A tryptophan at the end of a helix was the landmark of this site, offering a broad aromatic face to any binder. It belonged to an ArsR family transcriptional regulator from Pleomorphomonas, and the sequence used may be a single domain of that protein.

Target sequence: MTDFATRVREEARLIILRTLAGEASASSNSSLLQSALESWGISKSREWVHAELRQLADVGAVTAEAQGSVLLVTLTQRGLDHVDRKIALDGVKRPSLSIV

Starting nanobody (VHH): QVQLVESGGGSVQAGGSLRLSCAASGSILDFSLVGWFRQAPGKEREGVAALIVLFGATYYANSVKGRFTVSLDNAKNTVYLQMNSLKPEDTALYYCAALEDVLPGLKGLALAQYWGQGTQVTVSA

Predicted structure:
Amino acid sequence: MTDFATRVREEARLIILRTLAGEASASSNSSLLQSALESWGISKSREWVHAELRQLADVGAVTAEAQGSVLLVTLTQRGLDHVDRKIALDGVKRPSLSIV
Amino acid sequence: QVQLVESGGGSVQAGGSLRLSCAASGSILDFSLVGWFRQAPGKEREGVAALIVLFGATYYANSVKGRFTVSLDNAKNTVYLQMNSLKPEDTALYYCAALEDVLPGLKGLALAQYWGQGTQVTVSA
């Protein structure tokens, strides 16, 4: 059974991937991603955001490299393929079928 | 197979208020984005208000900001639209809409997978 907190994380992960996919460089950092999540109503700590980014890195959806107090994050082809519904990554919300 | 059923429409004089309800046959928590569209005779359907189910963020058309409020009651599986300070130009058929994807705003809601049949709101001068 998917609990509320798990669903929040899965939806936030999709938002992160889509935010990166919308960047010209397909890259961002954890501070900017935290701000992006806040615009969705997801008000979470930097530490929480870092944990989510590491989970996305673990499934191969992003690369995440520490630089000072932030993570530098780049979307991978696998992450983009999830956004485009070509693959399904564990622990990330699946995009709507109407957006294929 | 989720069904959305609107209620609460009716006739009211300008300056009045109405509260629309949209009951879902399944769990409203299965959706990520819910909200309301309206269509006046001879006009294109337009987004009115949207709410992100898990996060509570709301979005409104400029024409209704400050007058309309969208809200959600999880226990009743119901989305509400509180409409205050109604004007004749608010006259329309109001539709409830829902989407299983986390997309932003009224543009995201336009891609809704589920739509109600609508409830008529008529505002007389």
């Amino acid at each position: 059974m998917t609990d509320f907190a798990t669903r929040v994380r899965e939806e936030a992960r999709l938002i992160i991937l889509r935010t990166l996919a919308g960047e010209a460089s397909a890259s961002s950092n954890s501070s900017l991603l935290q701000s992006a999540l806040e615009s969705w109503g997801i008000s979470k700590s930097r530490e929480w955001v870092h944990a989510e980014l590491r989970q996305l890195a673990d499934v191969g959806a992003v690369t995440a490299e520490a630089q000072g107090s932030v993570l530098l994050v780049t979307l991978t082809q696998r992450g983009l393929d999830h956004v485009d519904r070509k693959i399904a990554l564990d622990g990330v919300k699946r995009p709507s079928l109407s957006i294929v | 197979q989720v069904q959305l059923v609107e209620s609460g429409g009716g006739s009211v004089q300008a300056g009045g208020s109405l509260r629309l309800s949209c009951a879902a046959s399944g769990s409203i928590l299965d959706f990520s984005l819910v909200g309301w569209f309206r269509q006046a005779p001879g006009k294109e359907r337009e987004g009115v208000a949207a709410l992100i189910v898990l996060f509570g963020a709301t979005y409104y058309a400029n024409s209704v900001k400050g007058r309309f409020t969208v809200s959600l009651d999880n226990a009743k599986n119901t989305v509400y639209l509180q409409m205050n300070s109604l004007k004749p130009e608010d006259t329309a058929l109001y539709y409830c809409a829902a989407l299983e994807d986390v997309l932003p705003g009224l543009k995201g809601l336009a891609l809704a997978q589920y739509w109600g049949q609508g409830t008529q709101v008529t505002v007389s001068a």

All structures and binding changes described here were computational predictions, not experimental observations. Numbering runs sequentially along each chain and follows no antibody scheme.

At the start, binder Ile52, Val102 and Pro104 gathered around that tryptophan, target Trp40. In CDR2, binder Leu54 and Phe55 lay along the target helix carrying Phe4, Arg7, Val8 and Glu11. In CDR1, binder Ser32 hydrogen-bonded to target Glu11 and Lys93, and in CDR3, binder Asp101 formed a salt bridge with target Arg18. A script made each candidate from the best design so far, called the incumbent.

P104K merited a look, because it sharply impaired predicted binding. Binder Pro104 had rested against target Trp40, and the lysine variant could not be placed reliably on the target. Proline restricts the backbone, so CDR3 may have needed that restraint in this particular sequence. The starting design remained the incumbent.

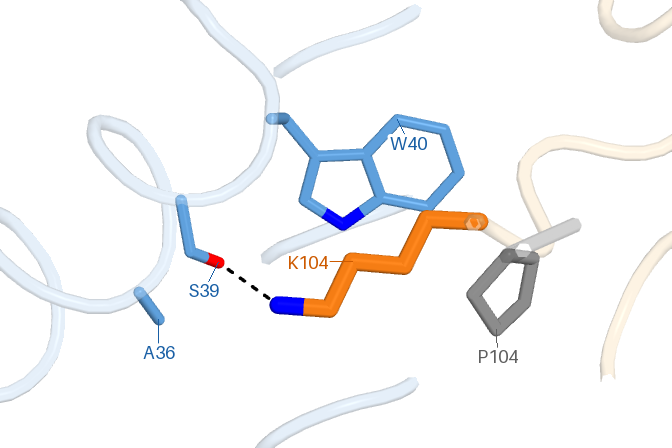
P104K near target Ala36, Ser39 and Trp40, with the old side chain gray, the new one orange and target residues blue. In every panel, a dashed line is a polar contact in that particular model; the text counts only contacts that most of the models share.

With D30E, L99N, E100D and L103V in place, the modelled binder appeared to fall far short of the incumbent. Binder Asp30 and Leu99 had only grazed the target, whereas Glu100 had bonded through its backbone to target Lys93, and binder Leu103 had leaned on target Ile99. No dependable complex emerged, so the loss could not be assigned to any one mutation.

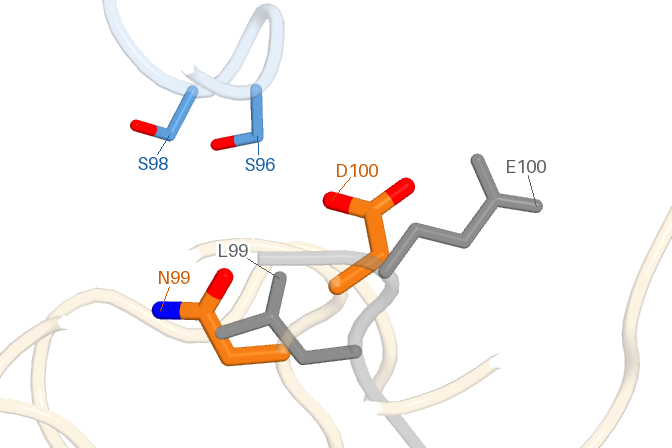
E100D and L99N, shown with target Ser96 and Ser98.

The candidate carrying I52L, A57N, P104K and A110G was compared with the incumbent, and its predicted binding was judged far better. Binder Leu52 and Lys104 both kept contact with target Trp40, binder Asn57 brushed the same region, and Gly110 made no lasting contact. Binder Asp101 also gained target Leu97, and binder Val102 reached target Glu11. Lysine can lay its hydrocarbon stem along an aromatic ring, but P104K alone had fared badly, so its accommodation probably depended on the accompanying mutations. All four were carried forward.

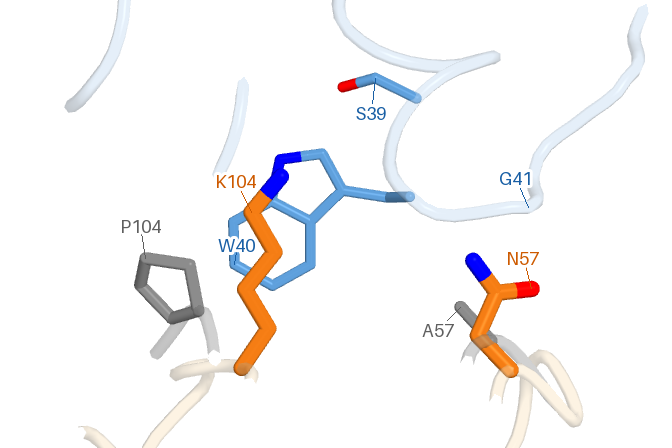
P104K and A57N beside target Ser39, Trp40 and Gly41.

The affinity prediction for L29E, L52F and K104R was a steep decline from the incumbent. Binder Leu29 had made a backbone hydrogen bond to target Arg7, while binder Leu52 and Lys104 had shared target Trp40. Enlarging both of those neighbours may have crowded the tryptophan, though the variant's placement was too uncertain to tell.

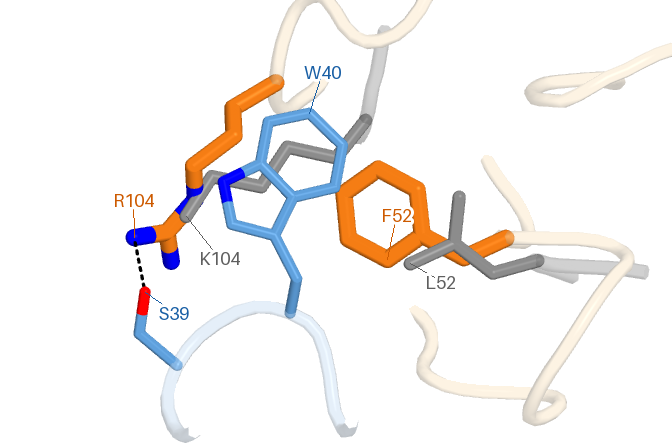
K104R and L52F, shown with target Ser39 and Trp40.

Per the model, binding after L29I, D101E and V102P moved downward from the incumbent. Binder Glu101 preserved the salt bridge to target Arg18 but lost the aspartate's contacts with target Leu97. Binder Pro102 kept the valine's nonpolar contacts without its backbone hydrogen bond to target Arg18, and binder Ile29 no longer bonded to target Arg7. The thinner hydrogen-bond network was a plausible cause.

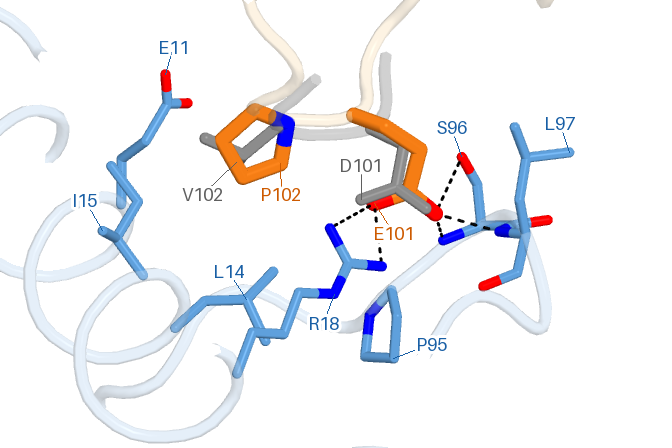
D101E and V102P among target Leu14, Ile15, Arg18, Ser96 and Leu97.

V102A merited a look, because it weakened predicted binding. Binder Ala102 still touched target Glu11 and Trp40 and kept the backbone bond to Arg18, but its lone methyl group no longer reached target Leu14 and Ile15. In this background, the lost hydrophobic contact apparently went uncompensated, and the incumbent kept its valine.

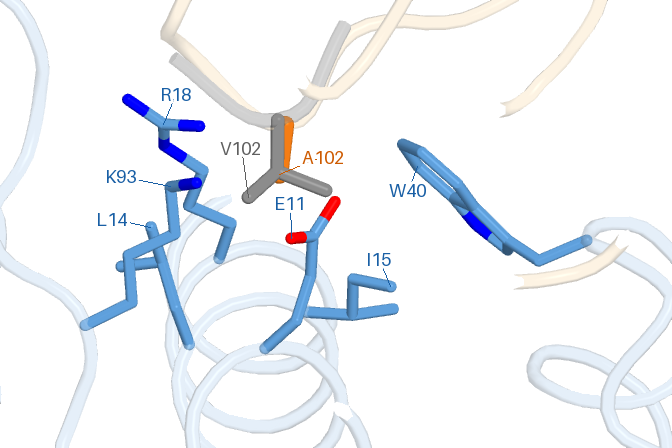
V102A with target Glu11, Leu14, Ile15, Arg18 and Trp40.

With D30Y, F55L, E100I and K104T in place, the binder was predicted to underperform the incumbent by a wide margin. Binder Asp30 had formed a salt bridge with target Arg7, binder Phe55 had covered target Val8, Glu11 and Ile42, and binder Lys104 had lain against target Trp40. Disturbing these together may have been too much, and the model found no convincing arrangement of the complex.

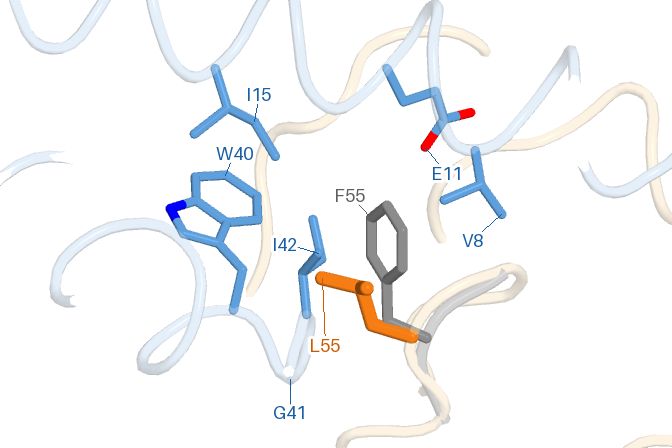
F55L laid onto the earlier design's pose, near target Val8, Glu11, Ile15 and Ile42.

The L52H, E100D, K104P and A112S candidate was assessed against the incumbent, and its computed binding was judged far worse. Binder Asp100 gained a salt bridge to target Lys93, and binder Pro104 still met target Trp40. However, binder His52 lost the tryptophan, and binder Val102 lost its backbone bond to target Arg18. The added charge pair seemingly could not offset the losses elsewhere.

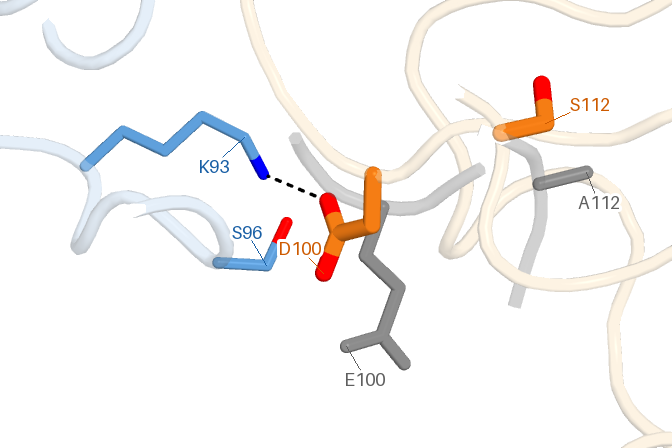
E100D and A112S, shown with target Lys93 and Ser96.

For L103F, the expected affinity was a large decline from the incumbent. Binder Leu103 had skimmed target Arg18, Trp40 and Leu97, and the phenylalanine made similarly faint contact with target Trp40 and Ile99. Such marginal contacts did not explain the size of the drop.

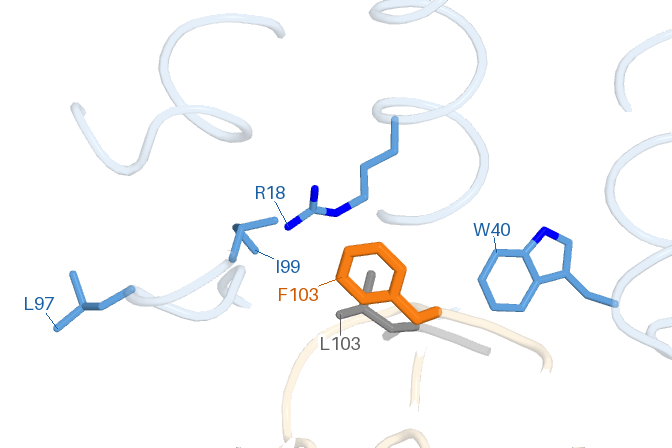
L103F near target Arg18, Trp40, Leu97 and Ile99.

Modelled binding after L29I, D101E, V102P and L111S moved sharply downward. As when the first three mutations were tried together, the backbone bonds to target Arg7 and Arg18 disappeared. Binder Ser111 only brushed target Ile99, whereas the leucine had sat against target Leu97. The serine may have deepened the decline, although that leucine contact had also been lost in the earlier triple.

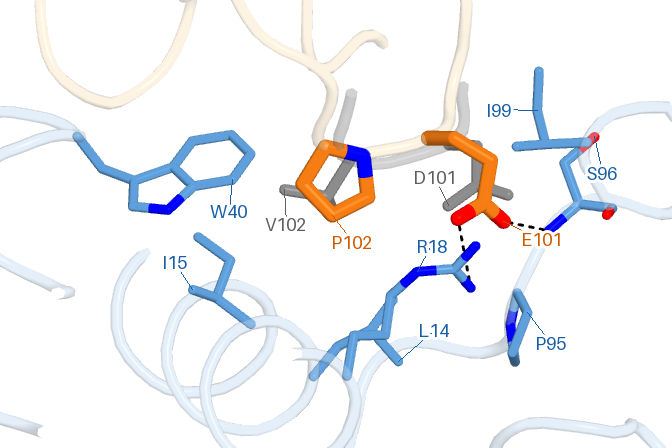
D101E and V102P with target Arg18, Trp40, Pro95 and Ser96.

F55W was worth noting, because it reduced predicted binding. Binder Trp55 stayed against target Val8 and Ile42, but traded the phenylalanine's close contact with target Glu11 for a hydrogen bond. The larger ring perhaps fitted less well between the target's helix and loop, and the incumbent stood.

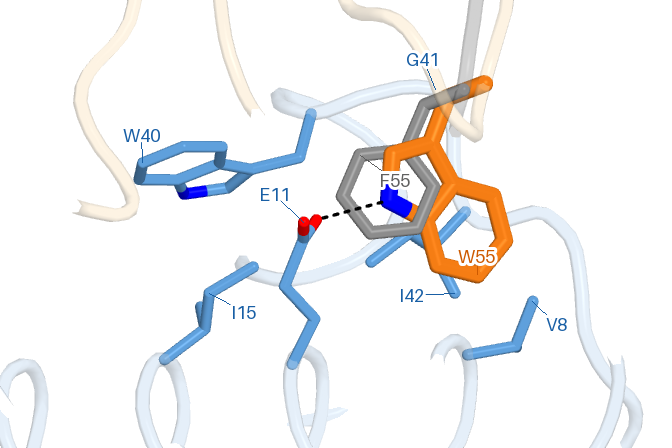
F55W among target Val8, Glu11, Ile15 and Ile42.

With L29I, D30H, N57L and L103S in place, the modelled binder appeared to trail the incumbent badly. Binder Leu29 and Asp30 had both engaged target Arg7, while binder Asn57 and Leu103 had lightly touched target Trp40. Histidine removed the negative charge that had paired with the arginine, but without a trustworthy structure no single cause could be picked out.

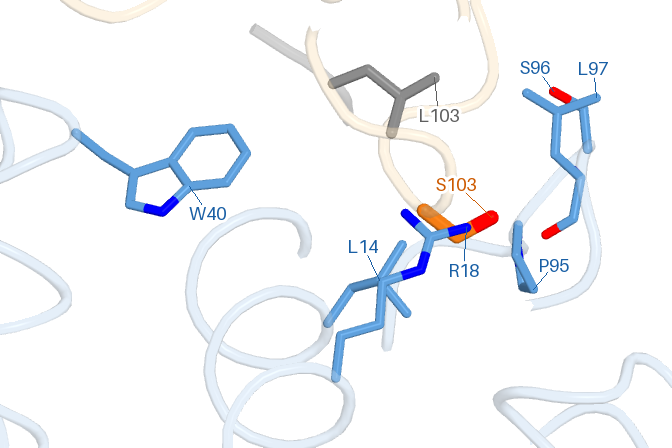
L103S laid onto the earlier design's pose, near target Arg18, Trp40 and Leu97.

The L54Y candidate was compared with the incumbent, and its predicted binding was judged better. Binder Tyr54 met the same target residues as the leucine: Phe4, Arg7, Val8 and Glu11. A broad ring with a polar tip probably suited this mixed hydrophobic and charged surface. Elsewhere, binder Ser32 regained its hydrogen bond to target Lys93, and binder Phe55 reached target Ile15. This candidate became the incumbent.

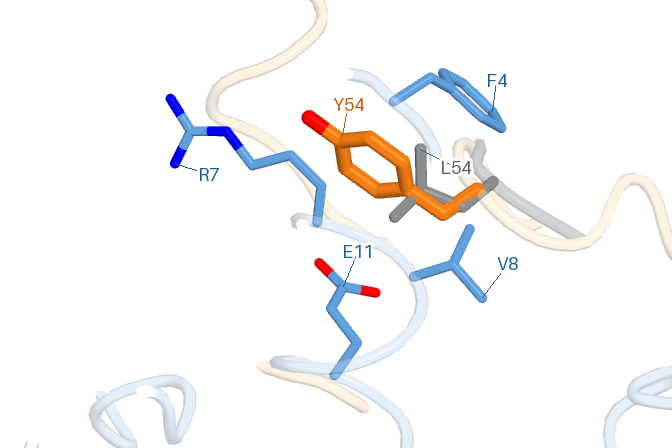
L54Y against target Phe4, Arg7, Val8 and Glu11.

The affinity prediction for D30Y, L52M, Y54N and F55M was a severe decline. Binder Asp30 had no persistent contact by then, but Leu52, Tyr54 and Phe55 had formed the CDR2 surface facing target Trp40 and the Phe4 to Ile15 stretch. Removing both aromatic rings probably eroded that surface, and no reliable binding mode was found.

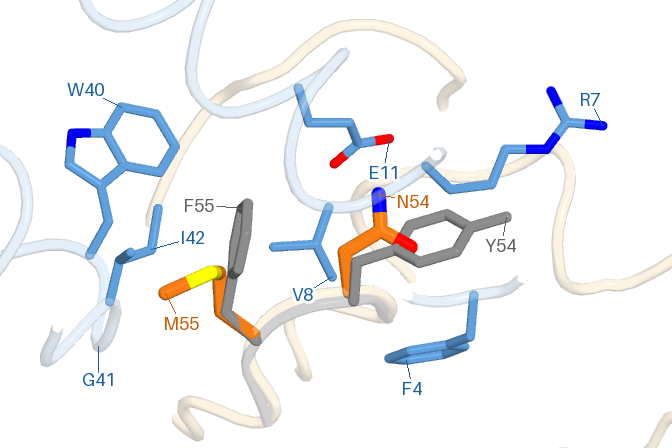
F55M and Y54N laid onto the earlier design's pose, with target Phe4, Val8, Glu11 and Ile42.

Per the model, binding after S32N moved far below that of the incumbent. Binder Ser32 had linked target Glu11 and Lys93 through hydrogen bonds. Asparagine can also donate and accept such bonds, but its longer amide may not have fitted where the hydroxyl did. The variant's position on the target remained unresolved.

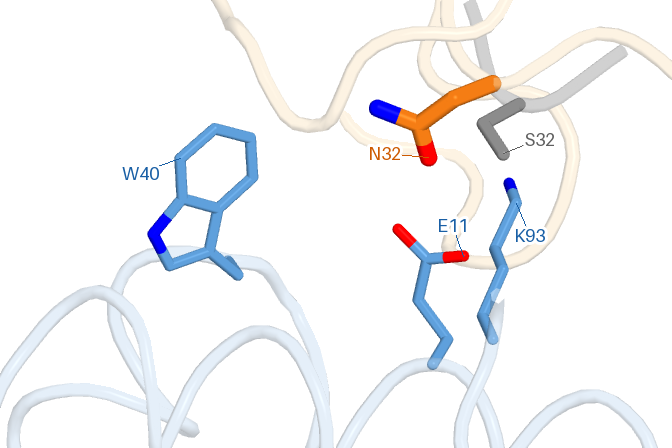
S32N with target Glu11, Trp40 and Lys93.

S32F, D101H and Q113E together merited a look, because they greatly impaired predicted binding. Phenylalanine removed the hydroxyl of binder Ser32, histidine removed the charge that had paired with target Arg18, and glutamate replaced an amide that had bonded to target Ser96. Any of these could have mattered, and the model offered no credible complex to distinguish them.

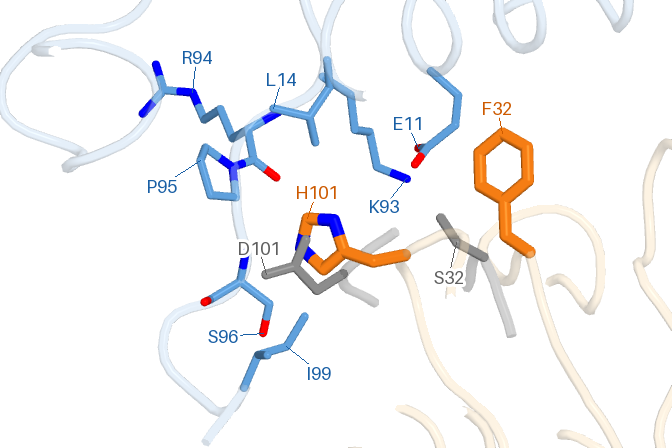
D101H and S32F, shown with target Glu11, Lys93, Pro95 and Ser96.

With K104Q in place, the binder was predicted to fall far behind the incumbent. Binder Lys104 had stretched along target Trp40 and hydrogen-bonded to target Ser39. Glutamine, shorter and uncharged, may have been unable to do both, although the variant could not be positioned well enough to check.

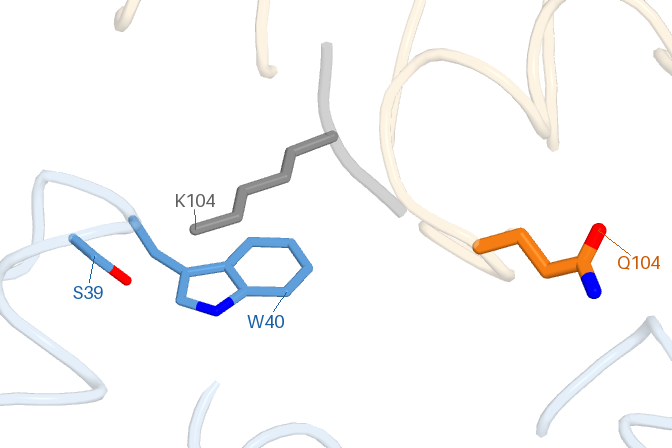
K104Q laid onto the earlier design's pose, beside target Ser39 and Trp40.

The candidate carrying L33Q, V102A and L103F was assessed against the incumbent, and its computed binding was judged better. Binder Gln33 made no lasting contact, Ala102 kept only target Trp40, and binder Phe103 touched the target lightly. The gains lay in CDR2, where Leu52 reached target Ile42, Phe55 reached target Ala12, and Tyr59 bonded to the backbone of target Trp40. V102A and L103F had each lost alone on an earlier incumbent, so their pairing, L33Q or the presence of binder Tyr54 may have let the interface settle differently. All three mutations were carried forward.

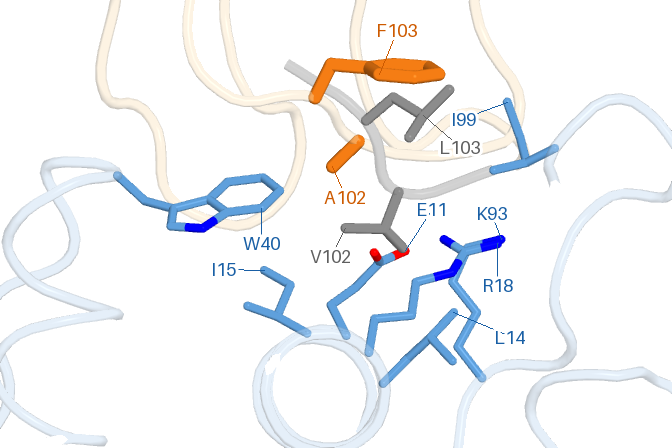
V102A and L103F with target Leu14, Ile15, Arg18, Trp40 and Ile99.

For L99S, the expected affinity was an improvement over the incumbent. Neither side chain at binder position 99 held a steady contact with the target. Binder Ser32 recovered its bond to target Lys93 and binder Ala102 its backbone bond to target Arg18, while binder Asp101 lost its salt bridges to both. The effect was presumably indirect, perhaps through the shape of CDR3, and the mutation was kept.

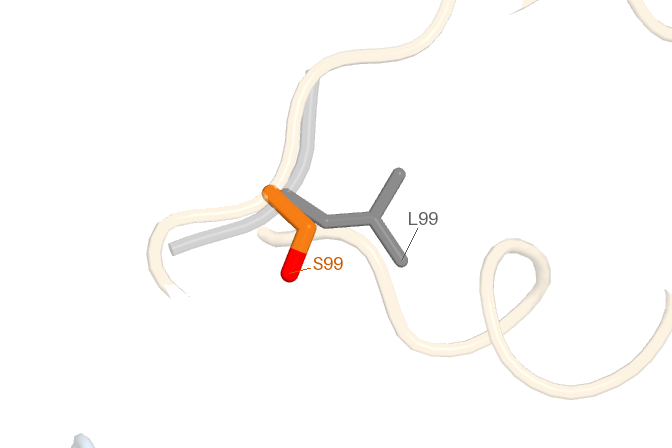
L99S, with no target residue close enough to be drawn.

That candidate was the best design overall, with a confidently modelled interface and far better predicted binding than the start. It carried L33Q, I52L, L54Y, A57N, L99S, V102A, L103F, P104K and A110G.

Final sequence: QVQLVESGGGSVQAGGSLRLSCAASGSILDFSQVGWFRQAPGKEREGVAALLVYFGNTYYANSVKGRFTVSLDNAKNTVYLQMNSLKPEDTALYYCAASEDAFKGLKGLGLAQYWGQGTQVTVSA

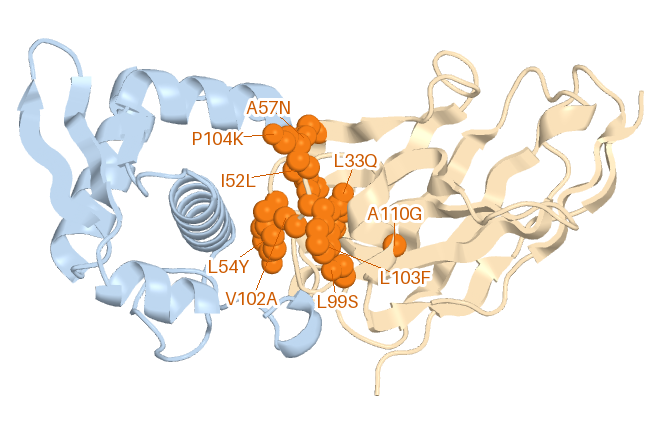
The whole final complex, with the target pale blue, the binder pale orange and side chains that differ from the start as orange spheres.

The predictions favored a binder that surrounded target Trp40 and covered the neighbouring helix with aromatic rings. Binder Tyr54 and Phe55 supplied those rings, with Leu52 as an aliphatic neighbour against target Ile42. Binder Asn57 and Tyr59 bonded to the tryptophan's backbone, while Ala102 and the long side chain of Lys104 lay against the residue. On the polar side, the favored arrangement had a small hydroxyl at binder position 32, between target Glu11 and Lys93, and binder Asp101 and Gln113 hydrogen-bonding to target Ser96. The aspartate's salt bridges appeared dispensable.

The predictions argued against enlarging binder Ser32, putting tryptophan at position 55, or replacing Lys104 with glutamine. Candidates that replaced binder Leu52 or Asp101 also lost, though always with other mutations present. Binder positions 102 to 104 were best judged in context, since alanine, phenylalanine and lysine there each lowered predicted binding when introduced alone, yet all belonged to the best design.